Designing a minibinder against PRTRC system protein E

The target is PRTRC system protein E from Sphingomonadales.

Target sequence: MAKFNPNMLVPAEKQGNTSNARSAKEVLVANIDKQKHLFNNPEDDGKPTFKVDGDNVLFTLRVSNTALVLGQYEQDGVKADVREMQVPKAHFVEALDFLKDKVVAGEMDSQLAALDEKKQARVAKLRATRAAGKDKAKA

Starting binder sequence: SEELEELIKGFSPKEQEQLRNESRQYRENLEKKGVSPEEAREIVLEALEEAKKIVAESGGKYPPALLFAFEFALYLKVKERQ

Predicted starting complex, target first:
């Protein structure tokens, strides 16, 4: 068992890292639950991603400091992503529960996969920069 | 239906088509889960009325998209019945 093919380790390492780390979907569900908690307990510690404005709440859903697209707005044939949404305050907790159900059903999977790709590309770039720095330091 | 057409009349032709399609699909899903055809139709029409209110009440620059508001209103109506 001491001599594994490096190619065998890379696939297992990637699968292990994926299975051991919280997925972006799991992080998003946890973030939604945290926003519900903060809304119901405004004195508790945490960073709300919502703002109460009279009888309405303006909010975002975030993963890795990125606001997710919650819908699309179309006016005069031009589509725009909706990342901030306002709902009646009386319905805010129910709107978060509804959005959590959409997340669990896979409706955000494209966006979450794109965020994972960006993260993996950033990690690969940092590794390349470290490798280049080592070569430069030895020269 | 005549009631559905009256409720969606003020929206663009594309939005009207989307609302017709989603209304039909949701009604059919409710019927598959044992809701009577009459009750399923009533739920869908009430949800559309509520969606219009949610969009109007939200006002300002960031109203919910109409389809989001409709799906959310459907969610609320099902919850009310439990």
């Amino acid at each position: 068992m001491a001599k594994f093919n490096p190619n065998m380790l890379v696939p297992a390492e990637k699968q292990g890292n994926t299975s051991n780390a919280r997925s972006a979907k799991e992080v998003l569900v946890a973030n939604i639950d945290k926003q519900k908690h903060l809304f119901n307990n405004p004195e508790d510690d945490g960073k709300p991603t919502f703002k109460v404005d009279g009888d309405n709440v303006l909010f975002t859903l975030r993963v890795s400091n990125t606001a997710l697209v919650l819908g699309q707005y179309e006016q005069d044939g031009v589509k725009a992503d909706v990342r901030e949404m306002q709902v009646p305050k009386a319905h805010f907790v129910e709107a978060l529960d509804f959005l959590k159900d959409k997340v669990v059903a896979g409706e955000m999977d494209s966006q979450l996969a794109a965020l994972d790709e960006k993260k993996q590309a950033r990690v690969a770039k940092l590794r390349a920069t470290r490798a280049a720095g080592k070569d430069k330091a030895k020269a | 239906s005549e009631e559905l057409e009256e409720l969606i009349k003020g929206f663009s032709p594309k939005e009207q088509e989307q609302l017709r399609n989603e209304s039909r699909q949701y009604r059919e899903n409710l019927e598959k889960k044992g809701v009577s055809p009459e009750e399923a139709r009533e739920i869908v029409l009430e949800a559309l009325e509520e969606a219009k209110k949610i969009v109007a009440e939200s006002g300002g620059k960031y109203p919910p998209a109409l389809l989001f508001a409709f799906e959310f209103a459907l969610y609320l109506k099902v919850k009310e019945r439990q």

All structures and binding changes here are computed by a model, not measured.

Problem: How does the binder mutant E57M/G59T/F72H compare with the starting design?

Solution: It is a far poorer predicted binder. Binder F72, in helix 4, originally rests against target H91, E94, A95 and F98, while E57 and G59 only graze the target. Polar histidine may suit that patch badly, but the mutant cannot be placed reliably, and no single swap can be blamed.

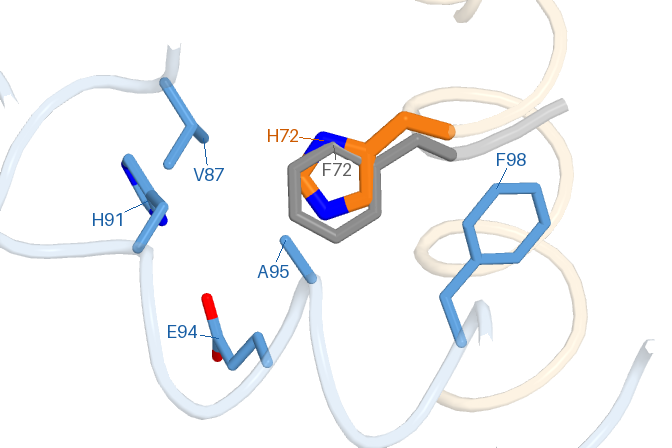
F72H beside target H91, E94, A95 and F98, with the old side chain gray, the new one orange and target residues blue. These views use one predicted model apiece and draw its polar contacts as dashes; the discussion ignores those that don't recur across predictions.

Problem: What does F70L/E71D do to the starting design?

Solution: The pair is computed to be unfavorable. Binder E71 forms a salt bridge with target K102, whereas the shorter aspartate merely brushes target F98. Position 70 has no lasting target contact with either side chain, so any effect there is probably indirect.

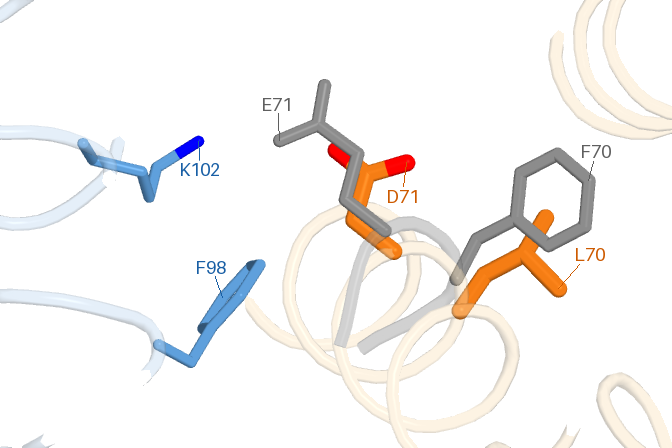
E71D and F70L, with target F98 and K102.

Problem: How does the starting design respond to E71L/F72Y/L76F?

Solution: Predicted binding is much poorer. The swaps remove the charge that pairs with target K102 and enlarge two side chains lying against target E94. Lost attraction or crowding could be responsible, but the model finds no dependable arrangement for the complex.

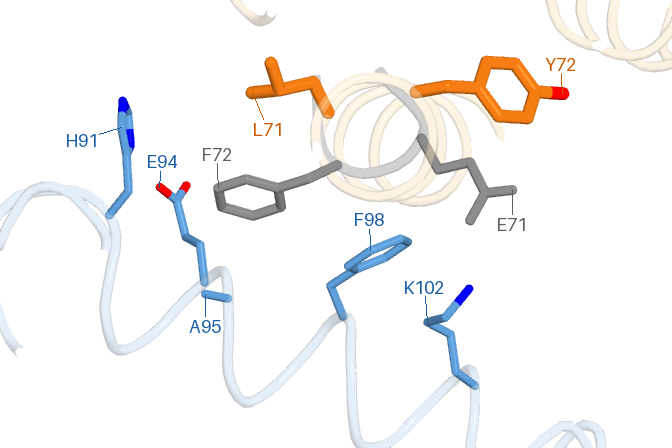
F72Y and E71L overlaid on the earlier design's pose, near target E94, F98 and K102.

Problem: What follows from K14E/P63I/F72L in the starting design?

Solution: This mutant is a better predicted binder and becomes the best design so far. Binder residue 14 trades its salt bridge with target E74 for contact with Q75 and a hydrogen bond to the D76 backbone, despite that residue's like charge. Binder I63 reaches target Y73, and L72 keeps target E94, A95 and F98 while leaving H91.

The binder also shifts, bringing its P64 against target Y73 and its F68 against target F59 and A95, though its S58 loses a backbone hydrogen bond to target Q86. The added nonpolar contact plausibly helps, but the swaps cannot be credited separately.

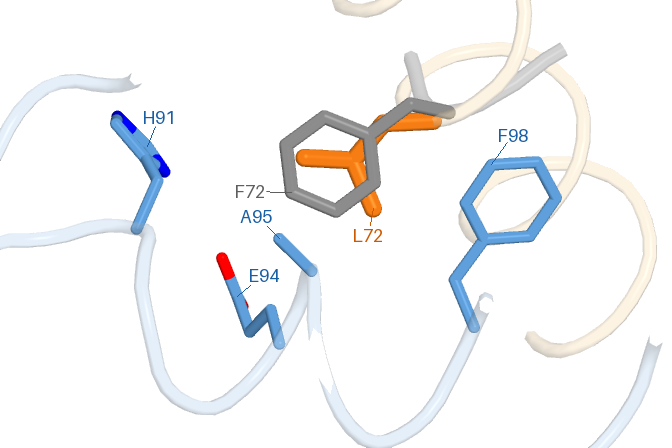
F72L among target H91, E94, A95 and F98.

Problem: How does Q25K/E57A affect the best design so far?

Solution: The change is computed to be favorable, and both swaps are kept. Binder A57 gives up the hydrogen bond that glutamate makes with target H91, and position 25 has no persistent contact before or after. The contacts do not explain the gain.

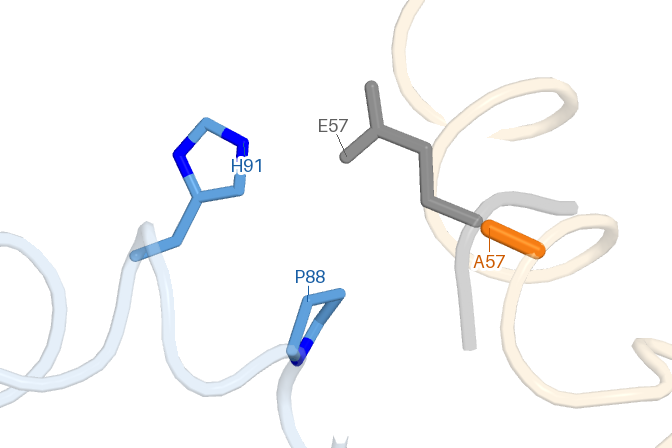
E57A near target P88 and H91.

Problem: What happens when A65V/F68Y is added?

Solution: The result is a much poorer predicted binder, with no trustworthy placement. Binder F68 normally nestles among target F59, M85, A95, F98 and L99, a nonpolar pocket where a tyrosine hydroxyl may be costly to bury. Valine at 65 could also crowd target M85 and Q86.

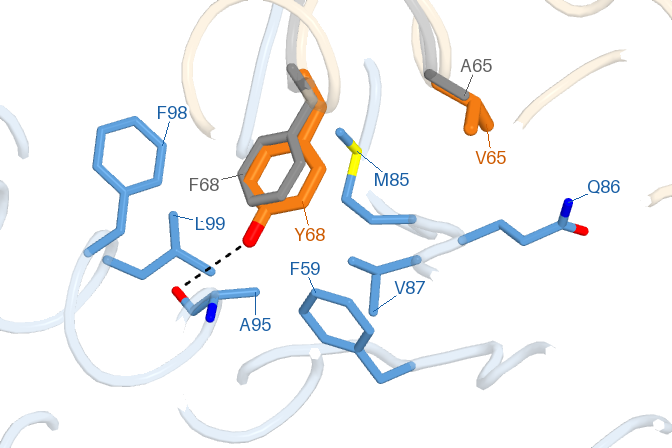
F68Y and A65V, with target F59, M85, Q86, A95, F98 and L99.

Problem: How does F68W/E71H fare?

Solution: It is computed to be strongly unfavorable. Binder W68 retains only target M85 and A95 from the pocket, suggesting that the larger ring fits awkwardly. Binder H71 also loses the salt bridge to target K102 and most of the contact with F98.

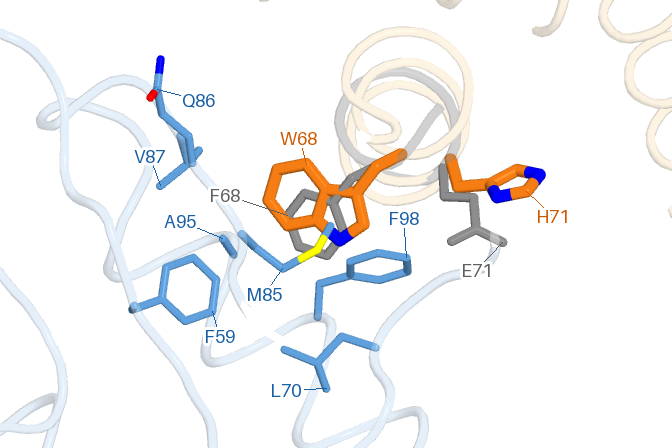
F68W and E71H, with target F59, M85, A95 and F98.

Problem: What is the effect of P64Y/E71Y/L76R?

Solution: This mutant is a far poorer predicted binder. Compact binder P64 sits against target Y73 and V82, and E71 against target F98 and K102. Tyrosines may be too bulky at these sites, though without a reliable structure the cause stays open.

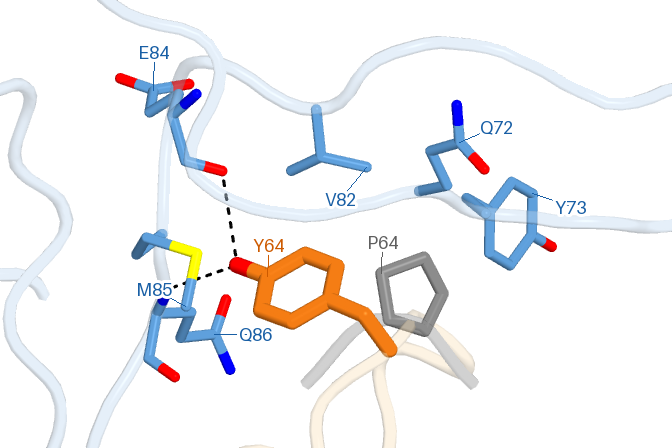
P64Y near target Y73 and V82.

Problem: Does K53E/S58A, in binder helix 3, help or hurt?

Solution: The pair is computed to be unfavorable. Position 53 makes no stable target contact, and position 58 skims target N56 and Q86 either way. Binder F68 even gains target V87, so the contacts leave the decline unexplained.

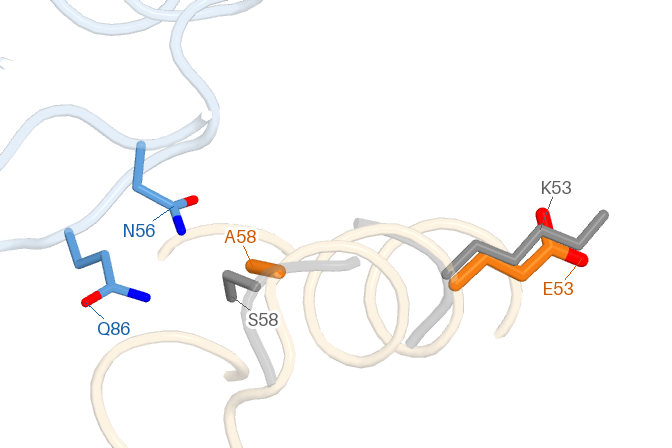
S58A and K53E, with target N56 and Q86.

Problem: How does I54V/E71L compare with the best design so far?

Solution: Its predicted binding is much poorer. Binder I54 spans target P88 and H91, but the shorter valine reaches only P88. Binder L71 stays against target F98 without the K102 salt bridge, and binder L72 loses target E94. Either swap could be responsible.

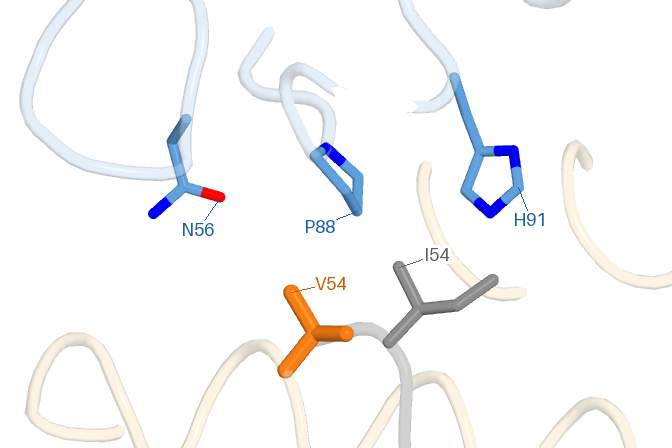
I54V beside target P88 and H91.

Problem: What comes of E14K/F68W?

Solution: The combination is computed to be highly unfavorable. Binder K14 regains its salt bridge with target E74 but loses Q75 and hydrogen bonds to the D76 and G77 backbone. Binder W68 keeps the pocket contacts this time, while I54 loses target H91 and L72 loses target E94. The cost may therefore lie outside the pocket.

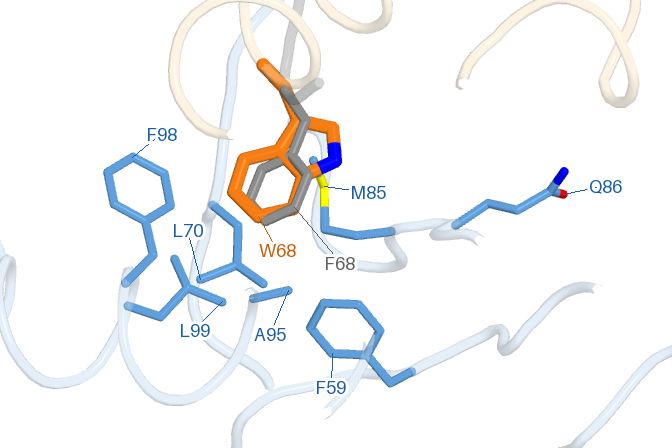
F68W among target F59, M85, A95, F98 and L99.

Problem: What does Y26N/E71D do?

Solution: It gives a better predicted binder, and both swaps carry forward. Binder D71 lies against target F98 without bridging to K102, binder F68 gains target V87, and position 26 has no regular contact either way. The salt bridge thus appears dispensable here. The earlier setback with E71D may reflect F70L or the different starting pose.

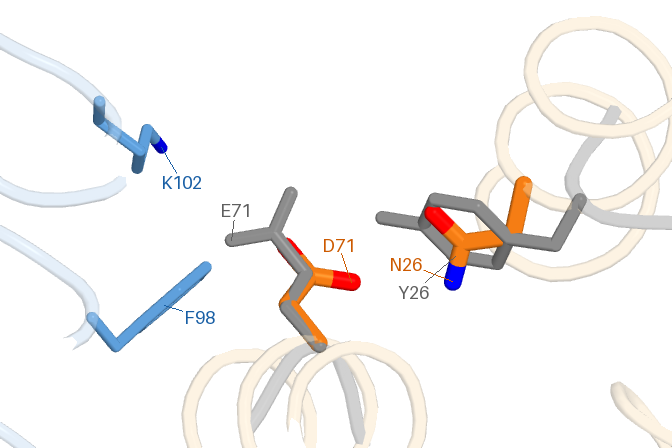
E71D and Y26N, with target F98 and K102.

Problem: How does adding Q18N/R27Q/Y62G turn out?

Solution: The swaps are computed to be favorable, making this the best design so far. Binder N18 keeps a hydrogen bond to the target E74 backbone but sheds glutamine's packing against Y73 and E74. Positions 27 and 62 make no lasting contact. Binder K61 now meets target Q86 and L67 meets target Y73, perhaps because glycine lets the loop before helix 4 relax.

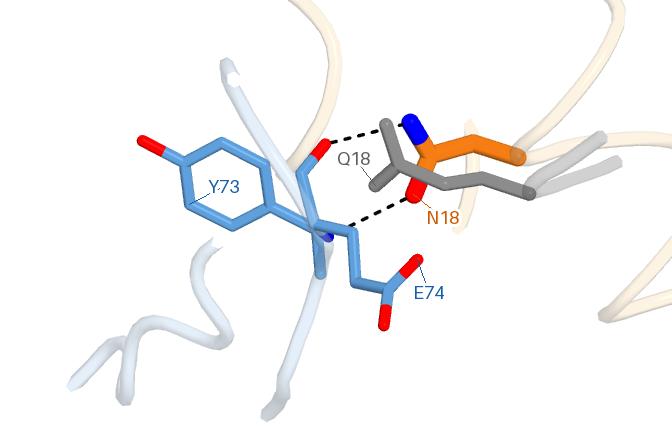
Q18N beside target Y73 and E74.

Problem: What results from E14K/F68M/L72F?

Solution: The mutant is a far poorer predicted binder. Its position on the target shifts, binder K14 loses target Q75 and D76, and M68 holds only target M85. Binder F72 adds target V87 and H91, which apparently cannot make up for these losses.

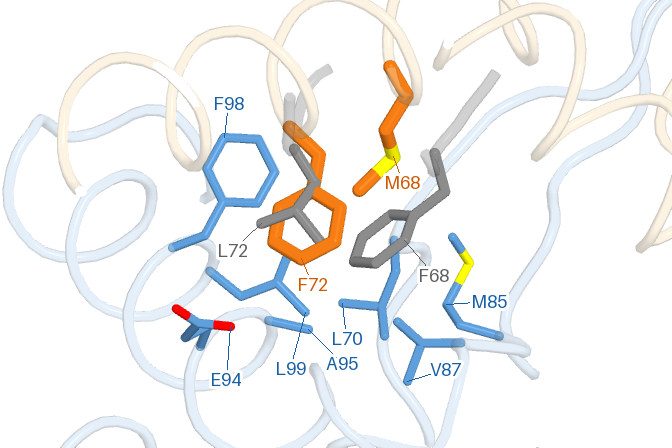
F68M and L72F, with target M85, V87, A95 and F98.

Problem: How does S58N/K61Y/L76Y compare?

Solution: Predicted binding is essentially unchanged, and the swaps are not kept. Binder N58 adds contact with target N56, Y61 hydrogen-bonds to that residue and reaches target P88, and Y76 bonds to the target E94 backbone. These new hydrogen bonds may simply replace ones made with water.

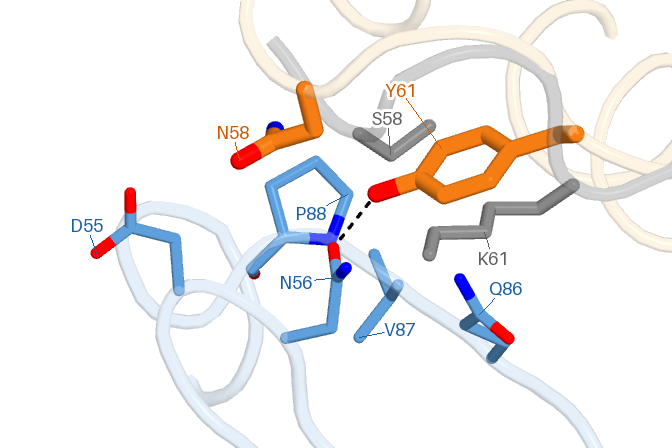
K61Y and S58N near target N56, Q86 and P88.

Problem: What happens with D71W/Y75F?

Solution: This pair is computed to be very unfavorable. Binder F75 still touches target F98 and D101 but lacks the hydroxyl for bonding to D101. Binder W71 contacts target G71 and F98, and its bulk may explain why binder L72 loses F98.

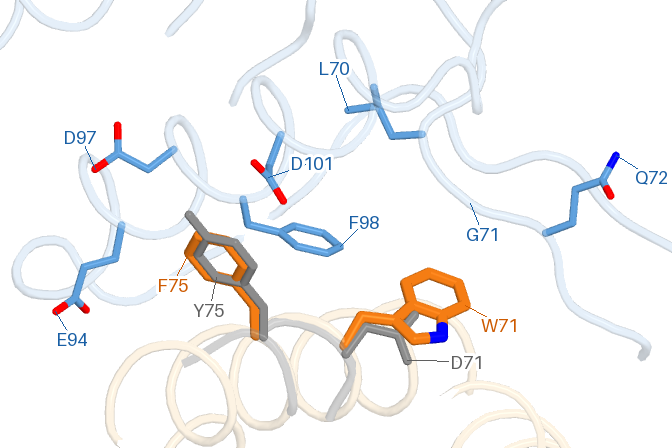
Y75F and D71W, with target G71, D97, F98 and D101.

Problem: Does L67E/L76K help or hurt?

Solution: Predicted binding is far poorer. Binder K76 gains a salt bridge with target E94, but E67 loses leucine's contact with target Y73. Binder E14 and N18 also lose their hydrogen bonds to the target backbone. A charge beside the aromatic ring may unsettle this whole edge.

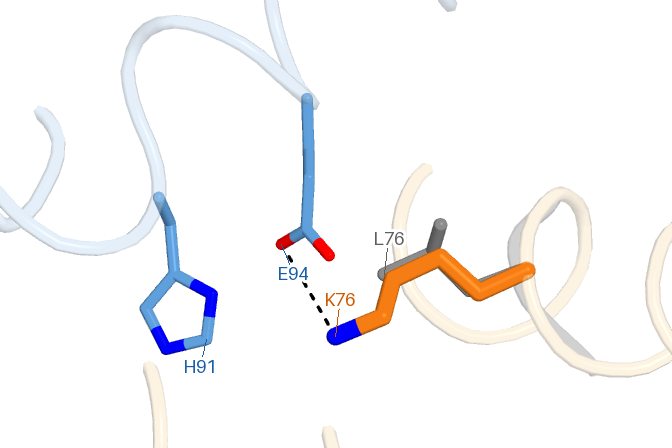
L76K near target H91 and E94.

Problem: What is the effect of the exchange L67F/F68L?

Solution: It yields a much poorer predicted binder that the model cannot place with confidence. Beforehand, binder L67 covers target Y73 while F68 fills the pocket. Both positions remain hydrophobic, so side-chain shape probably matters too.

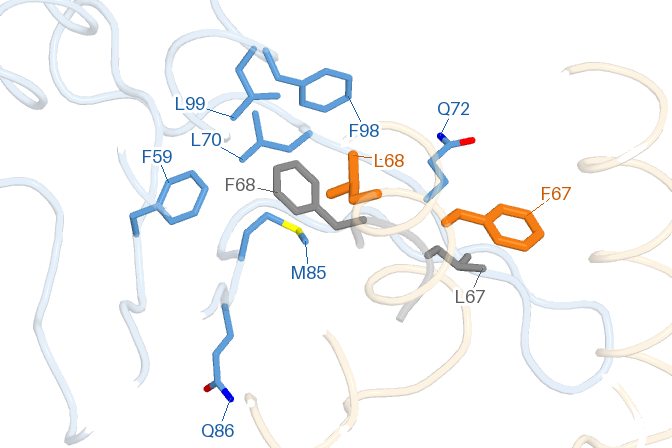
F68L and L67F, with target F59, M85, F98 and L99.

The best design overall combines K14E/P63I/F72L, Q25K/E57A, Y26N/E71D and Q18N/R27Q/Y62G. It is a far better predicted binder than the start, with a confidently modelled interface.

Final binder sequence: SEELEELIKGFSPEEQENLRNESRKNQENLEKKGVSPEEAREIVLEALEEAKKIVAASGGKGIPALLFAFDLALYLKVKERQ

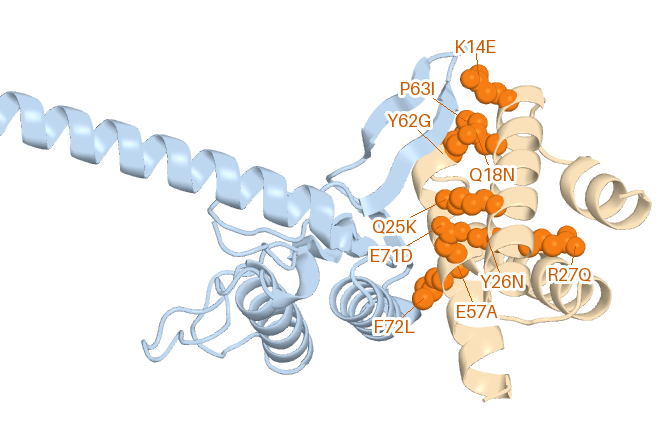
The final complex, with the target pale blue, the binder pale orange and side chains that differ from the start as orange spheres.

The predictions favor an interface built around binder helix 4. Phenylalanine at 68 fills the pocket of target F59, M85, V87, A95, F98 and L99, and nonpolar binder I63, P64 and L67 cover target Y73. Binder D71, L72 and Y75 surround target F98, with the tyrosine also hydrogen-bonding to target D101. At the edges, the favored design has isoleucine at 54 against target P88 and H91, and polar E14 and N18 bonding to the target backbone.

The predictions argue against replacing binder F68, putting large or nonpolar residues at 71, placing polar rings at 72, or introducing a charge at 67, although each of these comes bundled with other swaps. A new salt bridge does not rescue any mutant that loses packing and backbone hydrogen bonds, so those contacts appear to be the ones to preserve first.